The target is a bacterial polymerase beta nucleotidyltransferase domain-containing protein.

Target sequence: MLQLREQDRHTLQATLARFPEVRRAWVFGSRAAGRARRASDIDLAIEAPALAPARWHDLIEALEQAPVIYRLDVIHLDTLDDPVLKQAILHNRTPL

Starting binder sequence: MHKHKHKHEEEEEEEEERLFRIYFKIFLQMQENGEEITLAEFYEIVESRFETWRERRRRRRLLQ

Here is the predicted structure of the unmutated complex.
């Protein structure tokens, strides 16, 4: 089971909906693996191959301002050049 | 040429106070809904959030 409050899931989905370039959003890390602590970060991987760099900065700013108390660690999956991390995300992710 | 940093510190304190009030309202709602987050855990989360926010603000305010 994805360890994410339904209100936070809804809030993050609504925030990302402002960016039509986003194809998919995934939760990974401890919350997707069922190993989250109550204070755990929310790790997000964003699939948005057409998203320009300036728009990525806008997206990060929008997420920072969202009413979600947890720290958000956000990765642009399409530009990730760390193959170990990319494989880890692909093996253990859940749709946001 | 040289400016005091007090204005930026005041802006940061005001923004953190605003964010804290928002986060505290969310915490109260979580308590009302029976979610098992303690006050100590809430403060841990918010402090981690503010540390990240302060770091990002410093990066955006690069000085020559």
């Amino acid at each position: 089971m994805l360890q994410l409050r339904e209100q936070d899931r809804h809030t993050l989905q609504a925030t990302l909906a402002r960016f039509p370039e986003v194809r998919r959003a995934w939760v990974f890390g401890s919350r997707a693996a069922g190993r989250a602590r109550r204070a755990s970060d929310i790790d997000l991987a964003i699939e948005a191959p057409a998203l320009a760099p300036a728009r990525w900065h806008d997206l990060i700013e929008a997420l920072e301002q969202a009413p979600v108390i947890y720290r958000l660690d956000v990765i642009h999956l399409d530009t990730l050049d760390d193959p170990v991390l990319k494989q880890a995300i692909l093996h253990n992710r859940t749709p946001l | 040429m040289h400016k005091h940093k007090h204005k930026h510190e005041e802006e940061e304190e005001e923004e953190e106070e605003r964010l804290f009030r928002i986060y505290f309202k969310i915490f109260l709602q979580m308590q009302e809904n029976g979610e098992e987050i303690t006050l100590a855990e809430f403060y841990e989360i918010v402090e981690s959030r503010f540390e990240t926010w302060r770091e990002r603000r410093r990066r955006r305010r690069l000085l020559q």

All structures and binding effects described here are computed predictions, not laboratory measurements.

For the first trial, consider E15Q with E35D, a pair of binder mutations predicted to worsen binding. Position 15, in the first helix, gives up only a glancing contact with target Q65. In the binder's loop, E35 both lies against target R5 and forms a salt bridge with it; the shorter aspartate keeps the charge pairing but loses the packing. Side-chain reach may therefore matter, although the mutations are not tested separately. The starting sequence remains the working design.

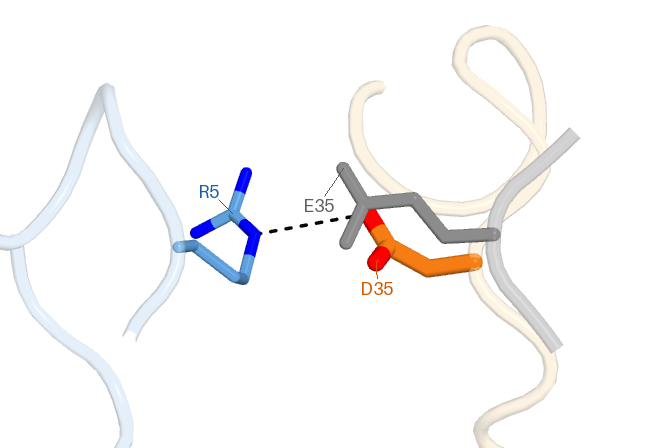
E35D beside target R5, with the old side chain in gray, the new one in orange and the target in blue. The close-ups each come from a single predicted structure, whose polar contacts are dashed; the text counts only contacts that most of the models share.

The M30G and R49E variant is predicted to be a far worse binder than the working design. Binder M30 normally rests against target R5 and I69, while R49, in the second helix, hydrogen-bonds to the target backbone at E64 and V68 and leans on Y70. The variant cannot be placed reliably. Glycine removes a packing side chain and glutamate cannot donate arginine's hydrogen bonds, so either could be responsible.

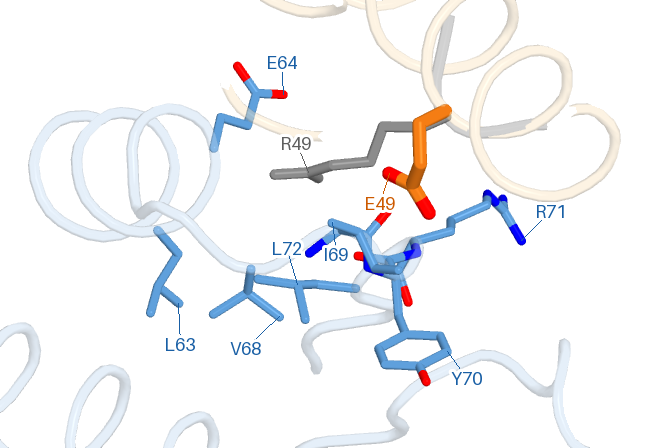
R49E overlaid on the earlier design's pose, near target E64, V68 and Y70.

I26Q with R56H leaves the binder much weaker in prediction. Binder I26 supplies a nonpolar surface for target P67 and I69, and binder R56 forms a salt bridge with target E64. No dependable binding arrangement emerges, but a polar amide and a shorter, mostly neutral histidine seem poorly suited to those respective jobs.

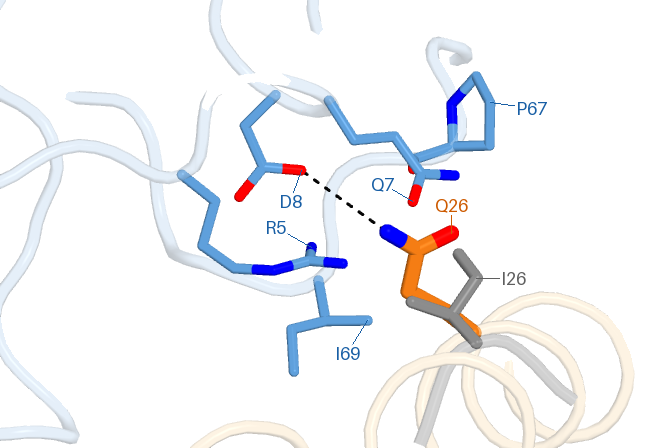
I26Q with target R5, P67 and I69 nearby.

Set against the working design, I26M with E44L is predicted to underperform. Methionine keeps position 26 nonpolar but changes the branched shape that meets target P67 and I69. Leucine at 44 might still touch target A39, yet it cannot replace the salt bridge to target R37. The variant's placement is uncertain, so both explanations are inferences.

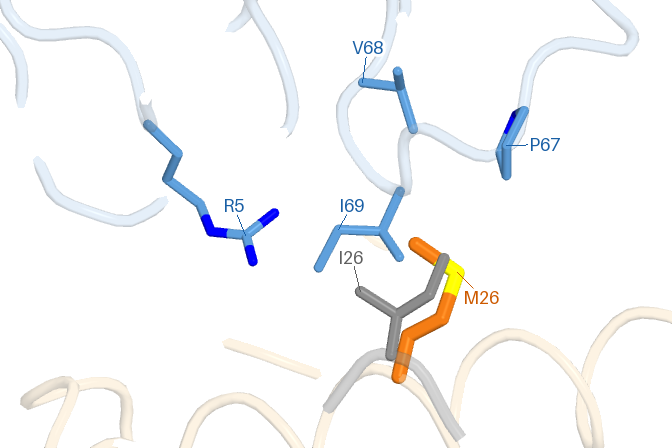
I26M alongside target P67, V68 and I69.

After R18M and E35N, the modelled interface is plausibly far less stable. Binder R18 only grazes target Q65, whereas binder E35 pairs with target R5 through a charge that asparagine lacks. The lost salt bridge is the more obvious suspect, but there is no trustworthy complex to inspect, and an effect of R18M on the first helix remains possible.

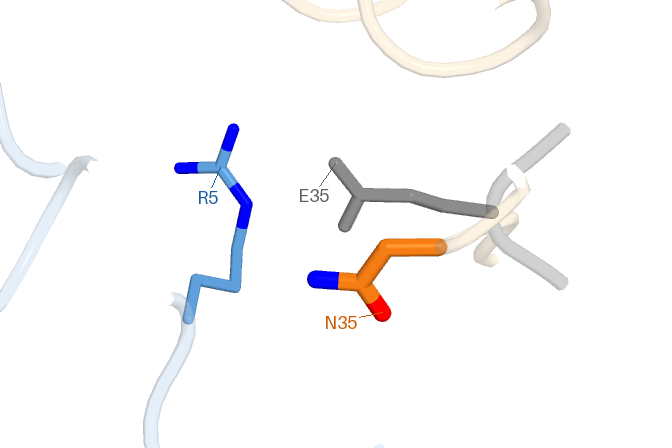
E35N beside target R5, superimposed on the earlier design's pose.

In the Y23L and M30H variant, predicted recognition of the target is poorer than in the working design. Binder Y23 sits against target I69, which the leucine here scarcely reaches. Histidine at 30 preserves packing with target R5 and I69 and adds a hydrogen bond to R5. Elsewhere, contacts appear with target A39, Y70 and the I69 backbone, while binder E36 loses its salt bridge to target R38. These mixed changes do not clearly explain the decline or assign it to either mutation.

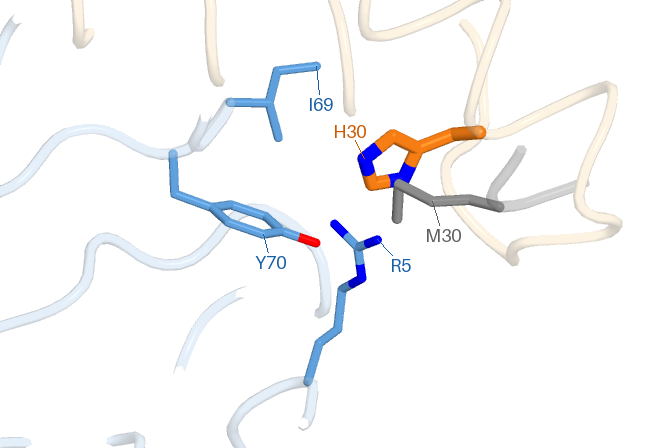
M30H among target R5, I69 and Y70.

Consider next Y23E with R49P, which is expected to worsen binding greatly and yields no reliable pose. Glutamate puts a charge where tyrosine meets the nonpolar target I69. Proline removes arginine's hydrogen bonds to the target backbone and may also distort the binder's second helix.

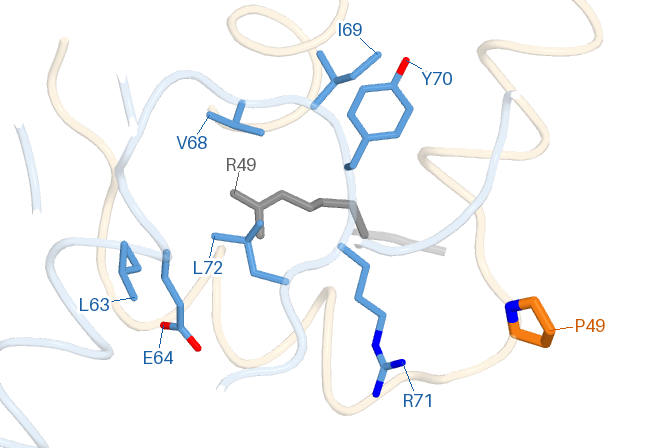
R49P laid over the earlier design's pose, with target E64, V68 and Y70.

The Y23N and I45F variant looks, in prediction, like a far worse binder. Binder I45 nestles among target A39, I69 and Y70, where a phenyl ring may be too bulky. Asparagine at 23 also offers target I69 less nonpolar surface. With the bound arrangement unresolved, neither effect can be confirmed.

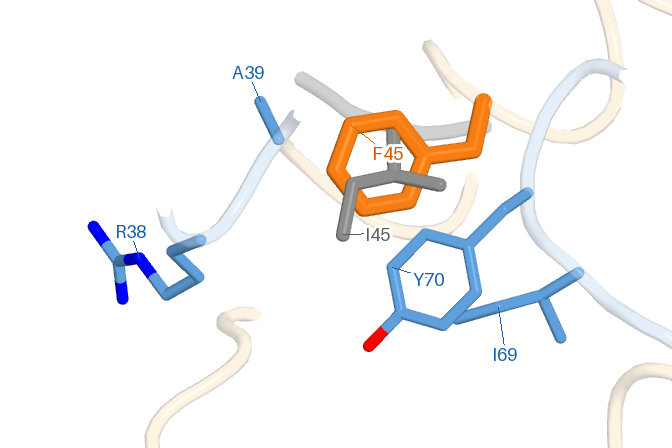
I45F with target R38, A39, I69 and Y70.

M30V with E36L leaves a binder computed to be much weaker, with no well-defined position on the target. Valine may be too short to span target R5 and I69 as methionine does. In the loop, binder E36 engages target R38 through a backbone hydrogen bond and a salt bridge, and leucine cannot supply the latter. This trial does not show which change matters.

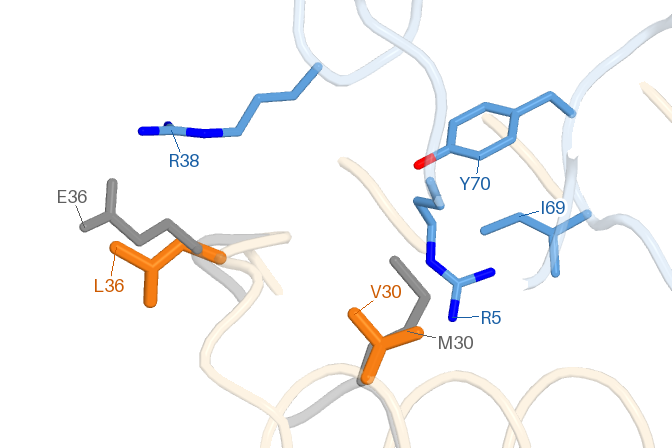
M30V and E36L mapped onto the earlier design's pose, near target R5, R38 and I69.

The combination of I26Q and E41D is predicted to fall short of the working design. Glutamine at 26 still contacts target I69 but no longer target P67. Aspartate at binder position 41 stays against target R38 but loses the salt bridge, probably because its carboxylate has less reach. Either loss could contribute.

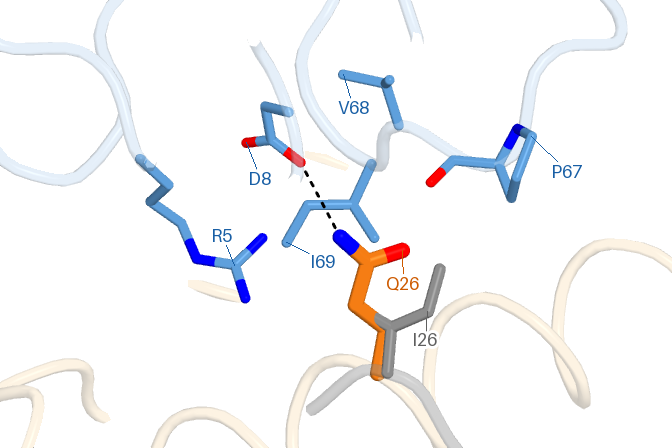
I26Q near target P67, V68 and I69.

With E16K and I26E, the predicted interface is plausibly less stable. Binder E16 has no persistent target contact, so suspicion falls on placing a charge at 26, against the nonpolar target P67 and I69. That reading is tentative, since the variant has no secure placement. The working design is still the starting sequence.

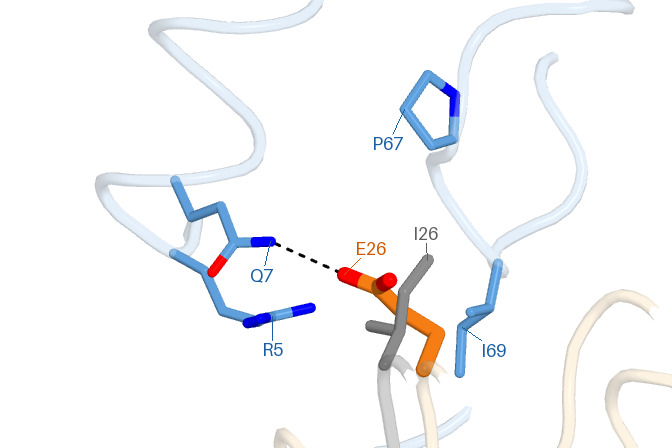
I26E with target R5, Q7, P67 and I69.

In the I37L and R60K variant, predicted recognition of the target improves. In the binder's loop, I37 only brushes target R38, I69 and Y70, whereas leucine settles against R38. Moving the branch point farther along the side chain may give a better fit to the arginine's hydrocarbon stem. Lysine at 60 gives up a salt bridge to target E61, suggesting that this pairing is dispensable. Neither mutation is isolated, and both enter the working design.

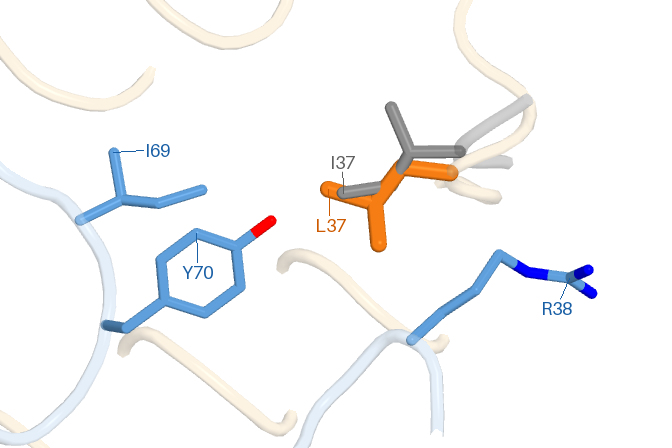
I37L beside target R38, I69 and Y70.

Now consider I26Q with R59A, which is predicted to worsen binding relative to the updated working design. Position 59 makes no lasting target contact before or after. Glutamine at 26 keeps contact with target I69 but trades packing against target P67 for a hydrogen bond to its backbone, and binder R49 gains packing with target I69 and Y70. I26Q has now fared worse with three different partners, which suggests that a polar contact is a poor exchange for isoleucine's nonpolar fit.

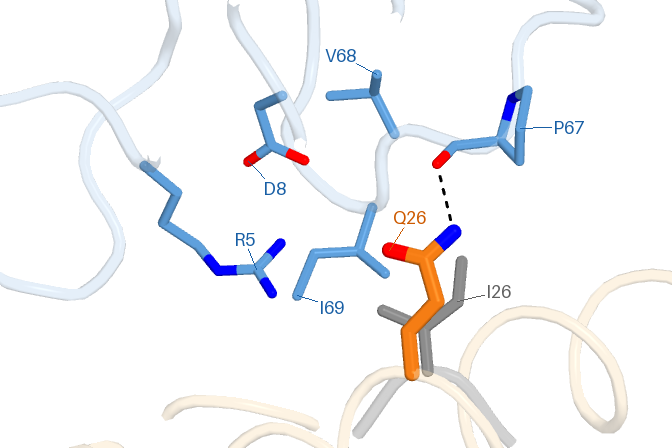
I26Q shown with target R5, P67 and I69.

The E35Q and L37D variant looks much worse in predicted binding. Glutamine removes the charge that pairs with target R5, and aspartate removes the leucine surface that lies against target R38. An acid near R38 might seem attractive, but it does not rescue this pair, and the model offers no convincing complex in which to look for a new salt bridge.

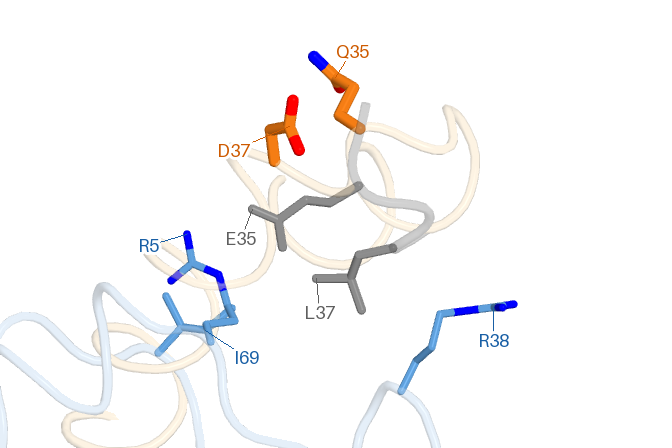
E35Q and L37D overlaid on the earlier design's pose, with target R5, R38 and I69.

M30A with R49M is expected to leave the binder far weaker, and its pose is undetermined. In the current working design, R49 hydrogen-bonds to the target backbone at E64, V68 and Y70 and rests on target R71. Methionine is long but cannot donate those bonds, while alanine at 30 probably falls short of target R5 and I69. As in the second trial, the two positions change together and cannot be judged apart.

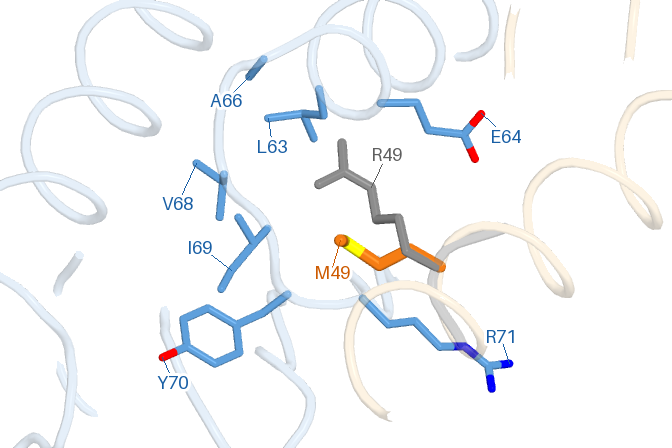
R49M superimposed on the earlier design's pose, near target E64, V68, Y70 and R71.

Compared with the working design, E36A with E51T is predicted to perform about equally. Binder E36, which at this stage makes a backbone hydrogen bond to target R38, becomes an alanine that hardly meets it. Position 51 has no steady contact either way, and binder R56 gains a salt bridge to target E61. E36 thus appears replaceable, though the new pairing may offset a loss. Neither mutation is carried forward.

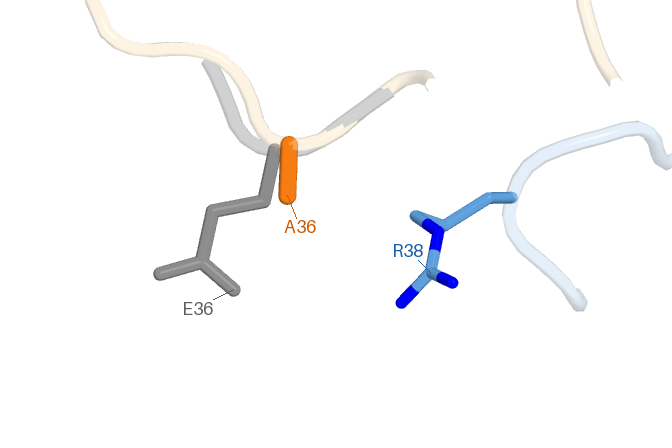
E36A next to target R38.

Following L37Y and I45V, the computed interface is plausibly much less stable. Tyrosine puts a large ring where leucine fits against target R38, and valine trims the side chain that meets target A39, I69 and Y70. Crowding at one site or a gap at the other could explain the result, but the structure is too uncertain to tell.

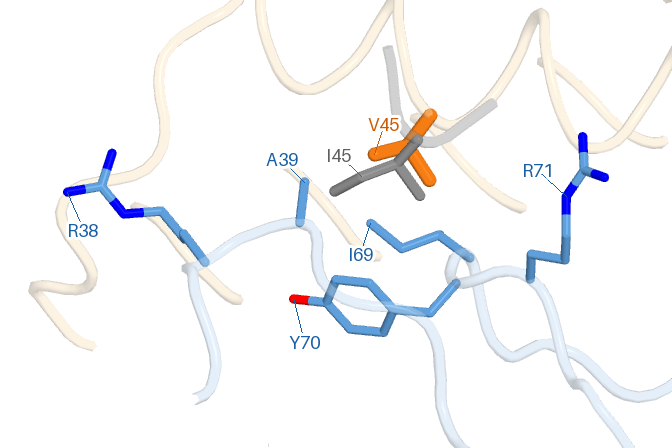
I45V among target A39, I69 and Y70.

In the I45F and R56K variant, predicted recognition is far poorer, and no clear binding mode appears. Lysine keeps the positive charge that pairs with target E64, though with different reach and geometry. Phenylalanine again adds bulk beside target A39, I69 and Y70. Large declines now accompany both larger and smaller residues at 45, hinting at a close fit for isoleucine.

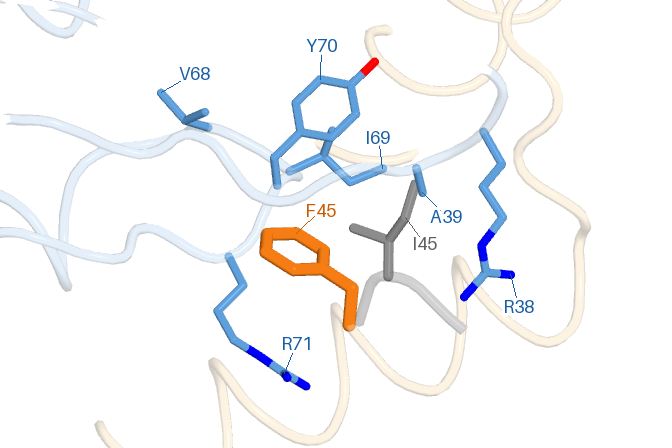
I45F alongside target A39, V68, I69 and Y70.

Consider Y23L with W53V, which is predicted to improve binding greatly. Leucine at 23 maintains the packing against target I69. Binder W53 only skims target E64 and Q65, and valine has no regular contact there. The gains lie elsewhere on the second helix: binder E44 packs against target A39, binder S48 hydrogen-bonds to target D41, and binder E55 forms a salt bridge with target R71. Binder R49 loses its bond to the target E64 backbone.

Removing aromatic bulk may let the helix seat more favorably. However, Y23L also appears in the poorer variant with M30H, and W53V is never tested alone, so the credit belongs to the pair. Both join the working design.

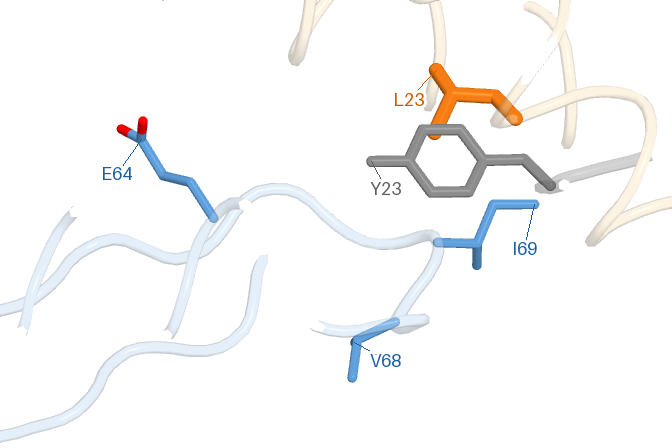
Y23L with target E64, V68 and I69.

The best design overall carries Y23L, I37L, W53V and R60K. It has a confidently modelled interface and is predicted to bind far better than the start.

Final binder sequence: MHKHKHKHEEEEEEEEERLFRILFKIFLQMQENGEELTLAEFYEIVESRFETVRERRRRKRLLQ

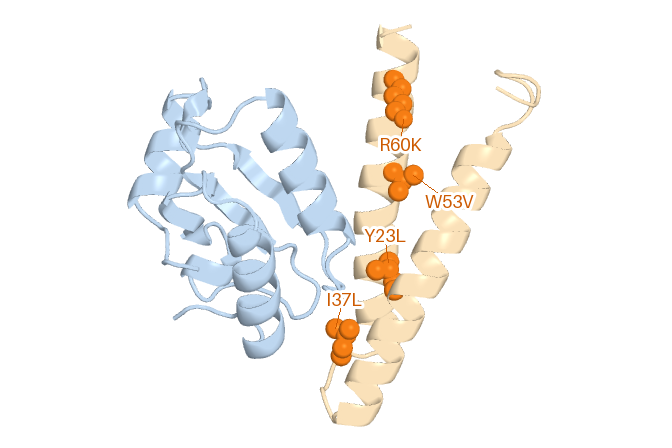
The whole final complex, with the target in pale blue, the binder in pale orange and the side chains that differ from the start as orange spheres.

The predictions favor a closely fitted nonpolar cluster around target I69, built from binder L23, I26, M30, F42 and I45. Isoleucine is preferred at 26, against target P67, and at 45, against target A39 and Y70. Methionine at 30 extends the cluster to target R5, and leucine suits position 37 beside target R38.

Around this cluster, they favor glutamates facing the target's arginines: binder E35, E41, E44 and E55 pair with target R5, R38, R37 and R71, respectively. Binder R49 supplies hydrogen bonds to the target backbone at V68 and I69, and binder R56 pairs with target E64. The small hydroxyl side chains of binder S48 and T52 bond to target D41 and R71. Binder positions 36 and 60 appear more forgiving, and 53 needs no large ring.

Because every trial changes two residues, these preferences are inferences. With that limit, the predictions argue against polar or charged residues at binder positions 23 and 26, shrinking M30, resizing I45, shortening or neutralizing E35, shortening E41, and replacing R49 with a side chain that cannot donate hydrogen bonds.